# Designing a minibinder against a bacterial DinB family protein

The target is a bacterial DinB family protein, with this sequence: MNDRELFARFWQDEAPRFRRVLEALPEDQLDFRPHERSRSARELAWTIADVTSLLAKFLGTGEAHWELHAPPASLEGIVSAYERASQAVAQELAKADDGRWDGWTGRLLAQGELVWEAPFREMAWGYLFDLIHHRGQLSVYIRPMGGRVPAIYGPSGDFPTA

The binder starts from this sequence: MSDKDFDYEEFRKKAKELLENIEKNGKIDEELLKEILEKIAFHPSAIQEFYSLAAEAYKKTDDPKIKANLKKVRRALAALLYMSNNQ

Predicted structure:
Amino acid sequence: MNDRELFARFWQDEAPRFRRVLEALPEDQLDFRPHERSRSARELAWTIADVTSLLAKFLGTGEAHWELHAPPASLEGIVSAYERASQAVAQELAKADDGRWDGWTGRLLAQGELVWEAPFREMAWGYLFDLIHHRGQLSVYIRPMGGRVPAIYGPSGDFPTA
Amino acid sequence: MSDKDFDYEEFRKKAKELLENIEKNGKIDEELLKEILEKIAFHPSAIQEFYSLAAEAYKKTDDPKIKANLKKVRRALAALLYMSNNQ
């Protein structure tokens, strides 16, 4: 199994885990912040959906363009955005080839400025690691919000038999 | 961070000081830039405002050295906006 195929397999496994954490958020608590310097649950959940969309665009062309957008007001809006982005990632991975994966330079632009440039495969893994990091951050919000932390890689305190 | 406790007046003063220094001396005061970036890292409105100021200054000058330094400031602010939103 080469690097591209391994990435695609991990994406297939991780994609439903992101959704599981998003769906576990209590909707009436989306403005919760664990600290004044922290993002709200709404902002962090939106970051997961938005970065997944960047990953999809990056996989398709080698380039992604980010601009700050206000999060959707509803959890349903955030989950729907994530699902569309997640499906787009899967579609782009199905079309990807090793020539692109191993040979391209990836680019991220923010506000039209080039802010990240690296080998394509390194950026692909970088997006996935960043998303997993944010998911871990968001999981910590769930109990203070009055929710239950889902089982991800094994049982949780709220789902001990997973 | 809450924007209600953020000193926008001090931020604007320092942001203008940095940009004026670039326009006068053709170089970036790296210590002042670092100080500003650290203070606005979690204040997207301030980051966007500073980006707009730098972009406006970029348009107003024909000096290639000043343009190059203003572009570096624009890139740093764009990167900070992305990173602070996606940390």
């Amino acid at each position: 199994m080469n690097d591209r195929e391994l990435f695609a397999r991990f994406w297939q496994d991780e994609a439903p885990r992101f959704r599981r954490v998003l769906e576990a958020l209590p909707e009436d608590q989306l403005d919760f912040r664990p600290h004044e310097r922290s993002r709200s649950a709404r902002e962090l959940a939106w970051t997961i959906a938005d970065v997944t969309s960047l990953l999809a665009k990056f996989l398709g062309t080698g380039e992604a363009h980010w601009e700050l957008h206000a999060p959707p007001a509803s959890l349903e809006g955030i989950v729907s955005a994530y699902e569309r982005a997640s499906q787009a990632v899967a579609q782009e991975l199905a079309k990807a080839d090793d020539g692109r994966w191993d040979g391209w330079t990836g680019r991220l632009l923010a506000q039209g400025e080039l802010v990240w440039e690296a080998p394509f495969r390194e950026m692909a893994w970088g997006y996935l690691f960043d998303l997993i990091h944010h998911r871990g951050q968001l999981s910590v919000y769930i109990r203070p919000m009055g929710g239950r932390v889902p089982a991800i890689y094994g049982p949780s305190g709220d789902f001990p038999t997973a | 961070m809450s924007d209600k406790d953020f000193d926008y007046e001090e931020f604007r003063k320092k942001a203008k000081e940095l940009l004026e220094n670039i326009e006068k001396n053709g170089k970036i005061d790296e210590e002042l830039l670092k100080e500003i970036l650290e203070k606005i890292a979690f204040h997207p409105s301030a980051i966007q405002e500073f980006y707009s100021l730098a972009a406006e200054a970029y348009k107003k000058t024909d000096d290639p050295k000043i343009k190059a330094n203003l572009k570096k400031v624009r890139r740093a602010l764009a990167a900070l906006l992305y990173m602070s939103n996606n940390q």

Every structure and outcome described here is a computational prediction about the interface, and none is a measurement.

## The binder's third and fourth helices

What happens if the starting design takes A78S+Y82K? On the binder's fourth helix, A78 rests against the target's A110, Q111 and E113, and Y82 lies against its W66 and L108. Predicted affinity falls steeply, and the binder can no longer be placed reliably on the target. A hydroxyl and a charged amine probably suit this largely nonpolar surface poorly, though either edit could be responsible.

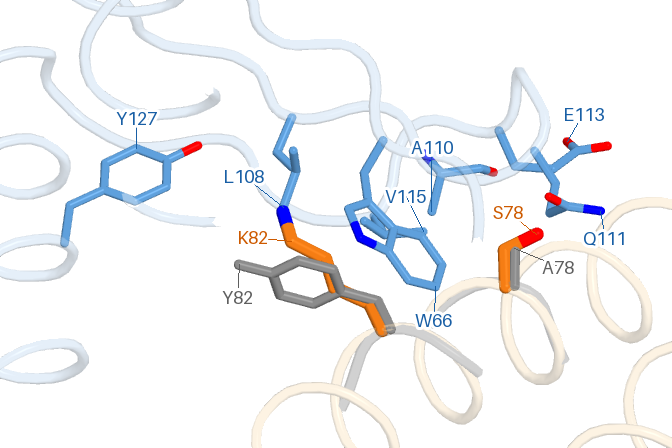
A78S+Y82K laid onto the earlier pose near the target's W66, L108 and A110, with old side chains gray, new ones orange and target residues blue. Throughout, dashed lines are the polar contacts of just the one model drawn; the text counts only contacts that most of the models share.

How does the starting design take P44Y+R74S? P44, in the binder's third helix, only grazes the target's L68, while R74 leans on the target's E113 and forms a salt bridge with it. The pair is predicted to weaken binding greatly, and again no dependable pose emerges. Serine has neither the reach nor the charge for that bridge, and replacing proline may also disturb the helix.

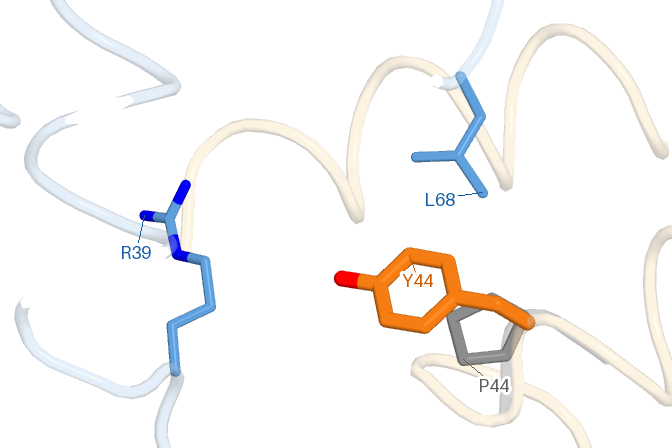
P44Y laid onto the earlier pose beside the target's R39 and L68.

What about L81R+S84L? The binder's L81 nestles among the target's W66, L68 and Q111, whereas S84 makes no lasting contact. This design comes out behind in the prediction. R81 keeps only W66, and L84 still finds no partner. The binder's Q48 gains a hydrogen bond to the target's Q111, but its R75 loses one to the backbone of the target's L114. Branched, nonpolar leucine probably fills the space at 81 better than charged arginine.

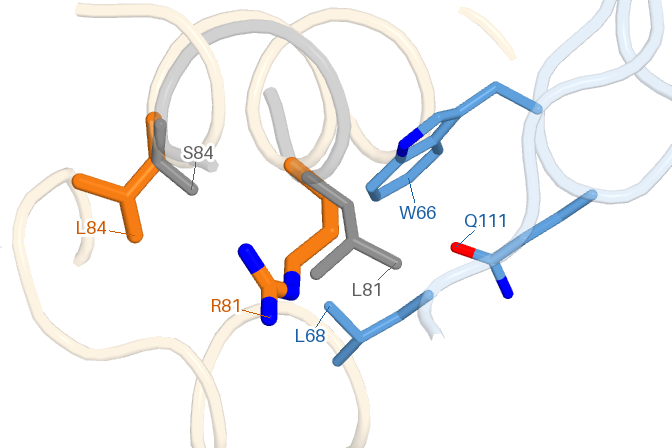
L81R+S84L with the target's W66, L68 and Q111.

Where does P44W+Y51R lead? The binder's P44 just brushes the target's L68. Y51, also on the third helix, lies against the target's Q111 and E113, hydrogen bonding to the backbone of the first and to the second as well. The result is computed to be strongly unfavorable. W44 makes no stable contact, R51 merely rests on Q111, and the binder's R74 stops lying against E113. Arginine might seem a natural partner for that glutamate, but it forms no bridge, which suggests that geometry matters more than charge at 51.

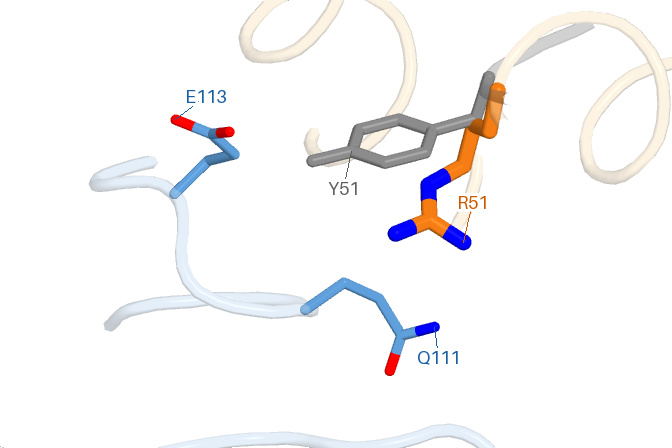
Y51R next to the target's Q111 and E113.

## The fourth helix and the binder's tail

What does R74K+N85A do to the starting design? The binder's R74 bridges to the target's E113. N85 touches the target's W66 and L68, and its backbone hydrogen bonds to the target's R39. Predicted affinity rises, and both edits are carried forward in the best design so far.

K74 preserves the salt bridge. A85 gives up L68 but keeps W66 and R39, and both its backbone and the neighboring N86 gain hydrogen bonds to the target's T47. A smaller side chain may let the end of the helix settle closer, although the two edits are not tested apart.

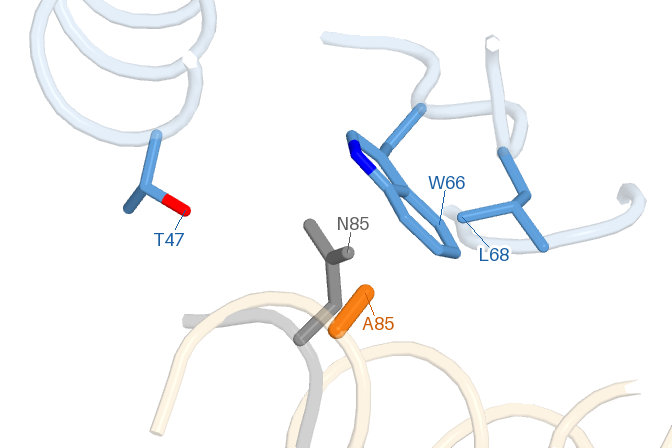
N85A among the target's T47, W66 and L68.

How does this new design respond to Y51H+A78Y? The binder's Y51 hydrogen bonds to the target's Q111 and E113, and A78 sits against the same stretch, near A110. The design comes out far behind in the prediction, with no trustworthy pose. Histidine is probably too short to reproduce tyrosine's bonds, and a large ring may not fit where alanine did.

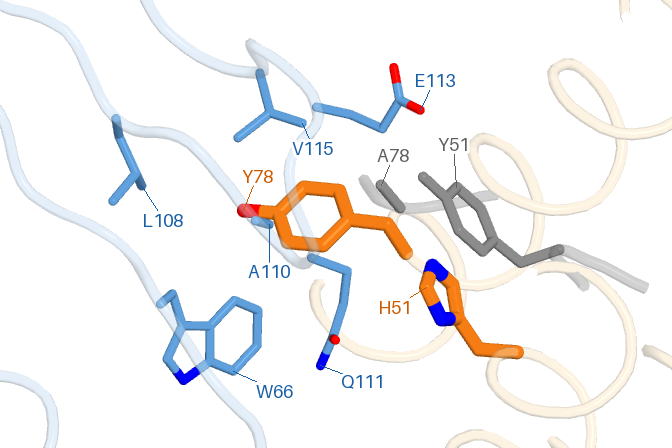
Y51H+A78Y around the target's A110, Q111 and E113.

What follows from Y82Q+A85K? The binder's Y82 covers the target's W66 and L108, while A85 touches W66 and bonds through its backbone to the target's R39 and T47. These edits are predicted to weaken binding sharply, leaving the binder's placement uncertain. Glutamine offers no aromatic surface, and lysine brings bulk and positive charge to a close approach near R39. Either could explain the loss.

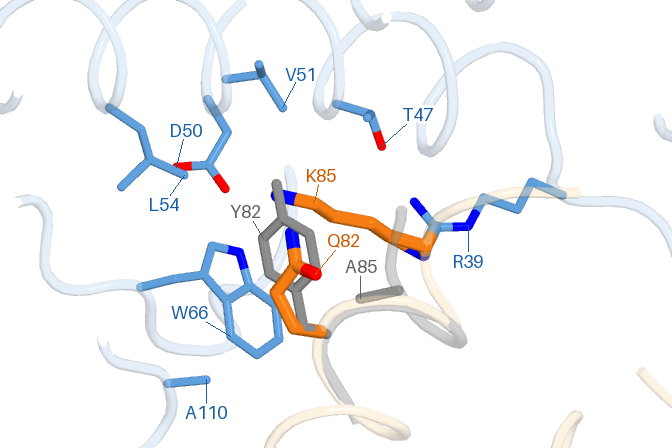
Y82Q+A85K near the target's R39, T47 and W66.

And N86H+Q87D, at the binder's very end? N86 touches and hydrogen bonds to the target's T47, and its backbone bonds to the target's R39 and H134. The backbone of Q87 also bonds to R39. The pair is predicted to strengthen binding, and both edits join R74K+N85A in the best design so far.

H86 gives up those hydrogen bonds but lies against both T47 and the target's W66. D87 keeps the backbone bond to R39 and adds one to the target's Q137. The histidine ring may supply useful packing, and aspartate may suit the nearby arginines, though no salt bridge appears. Neither edit can be credited alone.

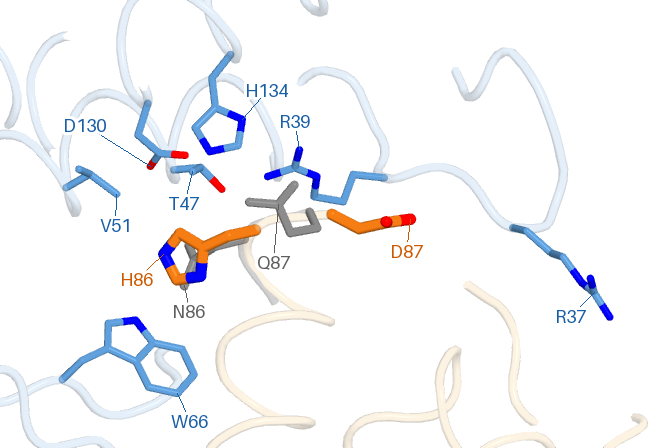
N86H+Q87D with the target's R39, T47, W66 and H134.

## Around the target's W66 and E113

What comes of adding P44W+Y82I to that design? The binder's P44 has only a glancing contact with the target's L68, and Y82 lies across the target's W66 and L108. Predicted affinity falls a long way. W44 does meet L68 this time, and I82 keeps W66 while trading L108 for the target's A110. Elsewhere, the binder's F42 leaves the target's R37, A85 loses its bond to the target's T47, and H86 leaves W66. The tail seems to shift, so a nonpolar residue at 82 may not be enough without tyrosine's shape, though W44 could share the blame.

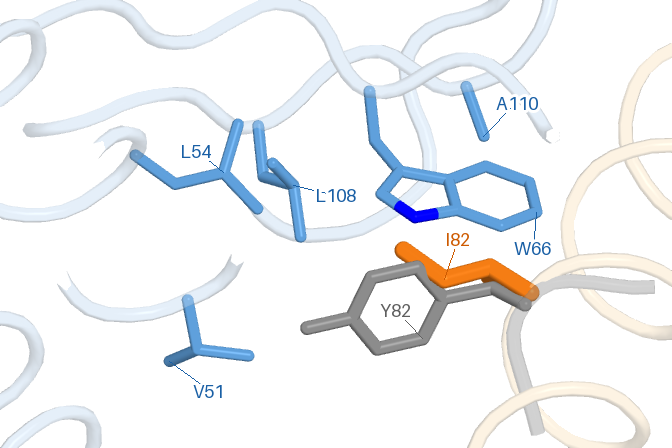
Y82I beside the target's W66, L108 and A110.

How about K71E+K74I? Both of these binder lysines form salt bridges with the target's E113. The change is computed to be highly unfavorable. E71 has no lasting partner, and I74 touches E113 without pairing with its charge. The binder's Y51 also loses E113, and A78 loses the target's A110. Replacing two positive charges with an acid and a hydrocarbon plausibly loosens the whole cluster around the glutamate.

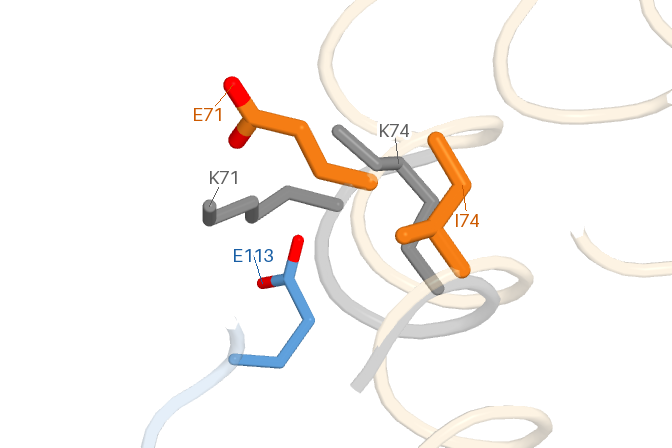
K71E+K74I next to the target's E113.

What is the effect of F42V+Y82H? F42, in a binder loop, rests on the target's R37, and Y82 on its W66 and L108. This design finishes well behind in the prediction. V42 loses R37, probably because it lacks the reach and flat face of phenylalanine. H82 retains both of tyrosine's partners, so the contacts alone do not show whether its smaller, more polar ring adds to the cost.

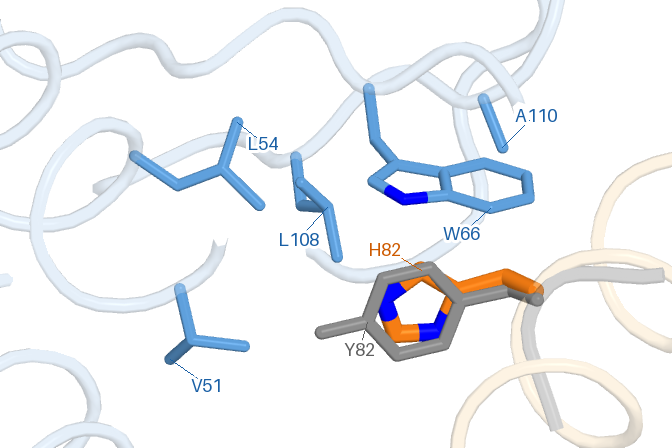
Y82H with the target's W66 and L108.

## Along the target's Q111 to V115 stretch

Where does K74I+A79N leave things? The binder's K74 pairs with the target's E113, and A79 sits against the target's V115. Binding is predicted to weaken greatly. I74 touches E113 without a bridge, and N79 only skims the target's L114 and V115. The binder's R75 takes up a bridge to E113 and its Q48 reaches the target's L68, yet Y51 again loses E113 and A78 again loses the target's A110. Those same losses accompanied K74I before, which suggests that the positive side chain at 74 helps hold its neighbors in place.

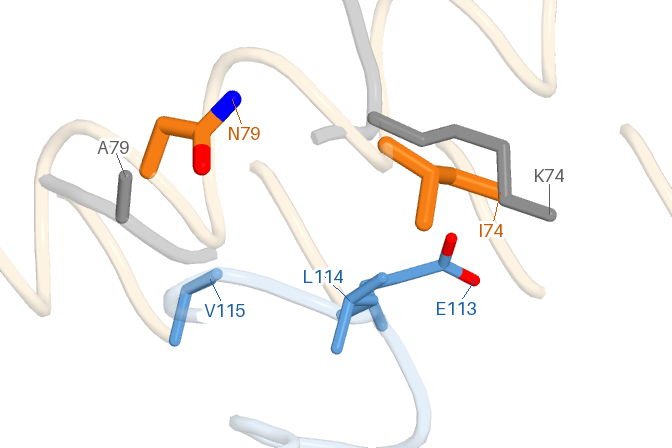
K74I+A79N along the target's E113, L114 and V115.

What does R75Q+A85S bring? The binder's R75 leans on the target's E113 and hydrogen bonds to the backbone of its L114. A85 touches the target's W66, with backbone bonds to R39 and T47. Predicted affinity is essentially unchanged, and the edits are not kept. Q75 makes only light contact with the target's E113, L114 and V115. S85 keeps W66 and R39 but drops T47, while the binder's A78 picks up the target's Q111. Unless the edits offset each other, R75's contacts appear dispensable and serine seems small enough for position 85.

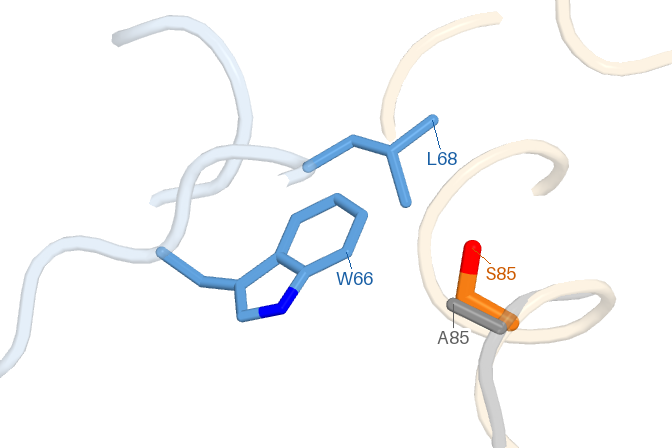
A85S near the target's W66 and L68.

What happens with Y51A+K71R? The binder's Y51 lies against and hydrogen bonds to the target's Q111 and E113, and K71 bridges to E113. The pair is computed to be very unfavorable. R71 keeps the bridge and adds packing, but A51 retains only a contact with Q111. The binder's Q48, R75 and Y82 gain contacts with the target's L68, E113 and V115, respectively, while its F42 loses R37, A85 loses its bond to T47 and H86 no longer rests on T47. Since the charge at 71 survives, the missing tyrosine is the likelier cause.

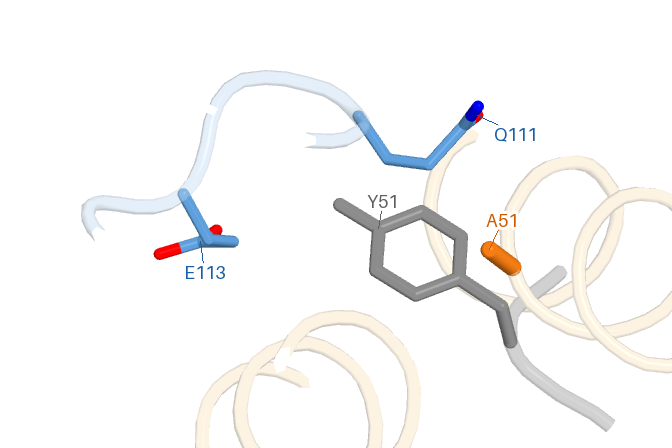
Y51A beside the target's Q111 and E113.

How does Y51Q+R75Y compare? The binder's Y51 bonds to the target's Q111 and E113, and R75 touches E113 and bonds to the backbone of the target's L114. Predicted affinity falls. Q51 scarcely reaches Q111, Y75 rests on the target's V115, and the binder's K74 loses E113 altogether. Position 75 has already tolerated glutamine, so suspicion falls on the loss of Y51, although the bulk of Y75 may contribute.

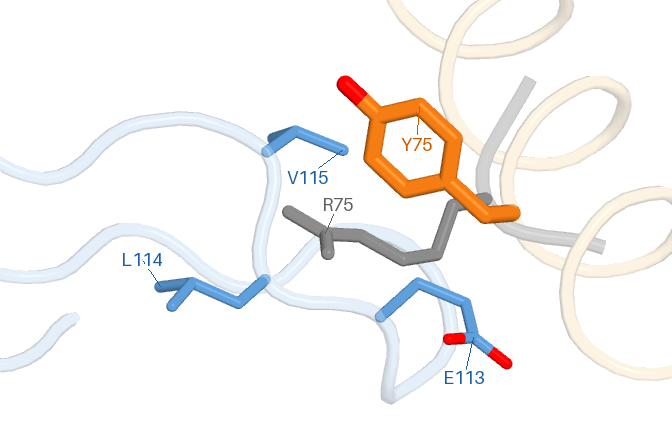
Y51Q+R75Y at position 75, with the target's E113, L114 and V115.

## What this target wants from a binder

The best design overall carries R74K+N85A+N86H+Q87D. It comes out far ahead of the start in the prediction, and its interface is modelled with confidence.

Its sequence is: MSDKDFDYEEFRKKAKELLENIEKNGKIDEELLKEILEKIAFHPSAIQEFYSLAAEAYKKTDDPKIKANLKKVKRALAALLYMSAHD

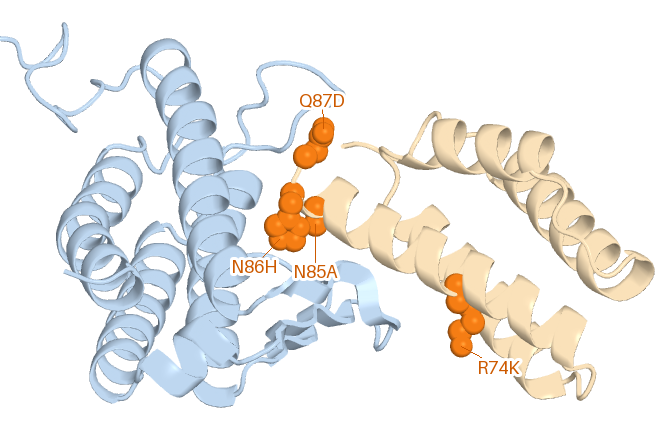
The final complex, with the target pale blue, the binder pale orange and the side chains that differ from the start as orange spheres.

Because every edit comes paired with another, preferences at single positions are inferences. Around the target's E113, the predictions favor positive side chains at binder positions 71 and 74, together with tyrosine at 51, which also bonds to the backbone of the target's Q111. Position 75 looks more forgiving.

Against the target's W66, L68 and L108, they favor leucine at 81 and tyrosine at 82. Alanines at 78 and 79 suit the close approach to the target's A110 and V115, and phenylalanine at 42 suits its R37. In the binder's tail, they favor a small residue at 85, then H86 and D87, with the backbone free to bond to the target's R39, T47 and Q137.

The predictions argue against replacing either interface tyrosine, removing the positive charges beside E113, or putting charged side chains at 81, 82 or 85. They also give no support to large rings at 44 or 78.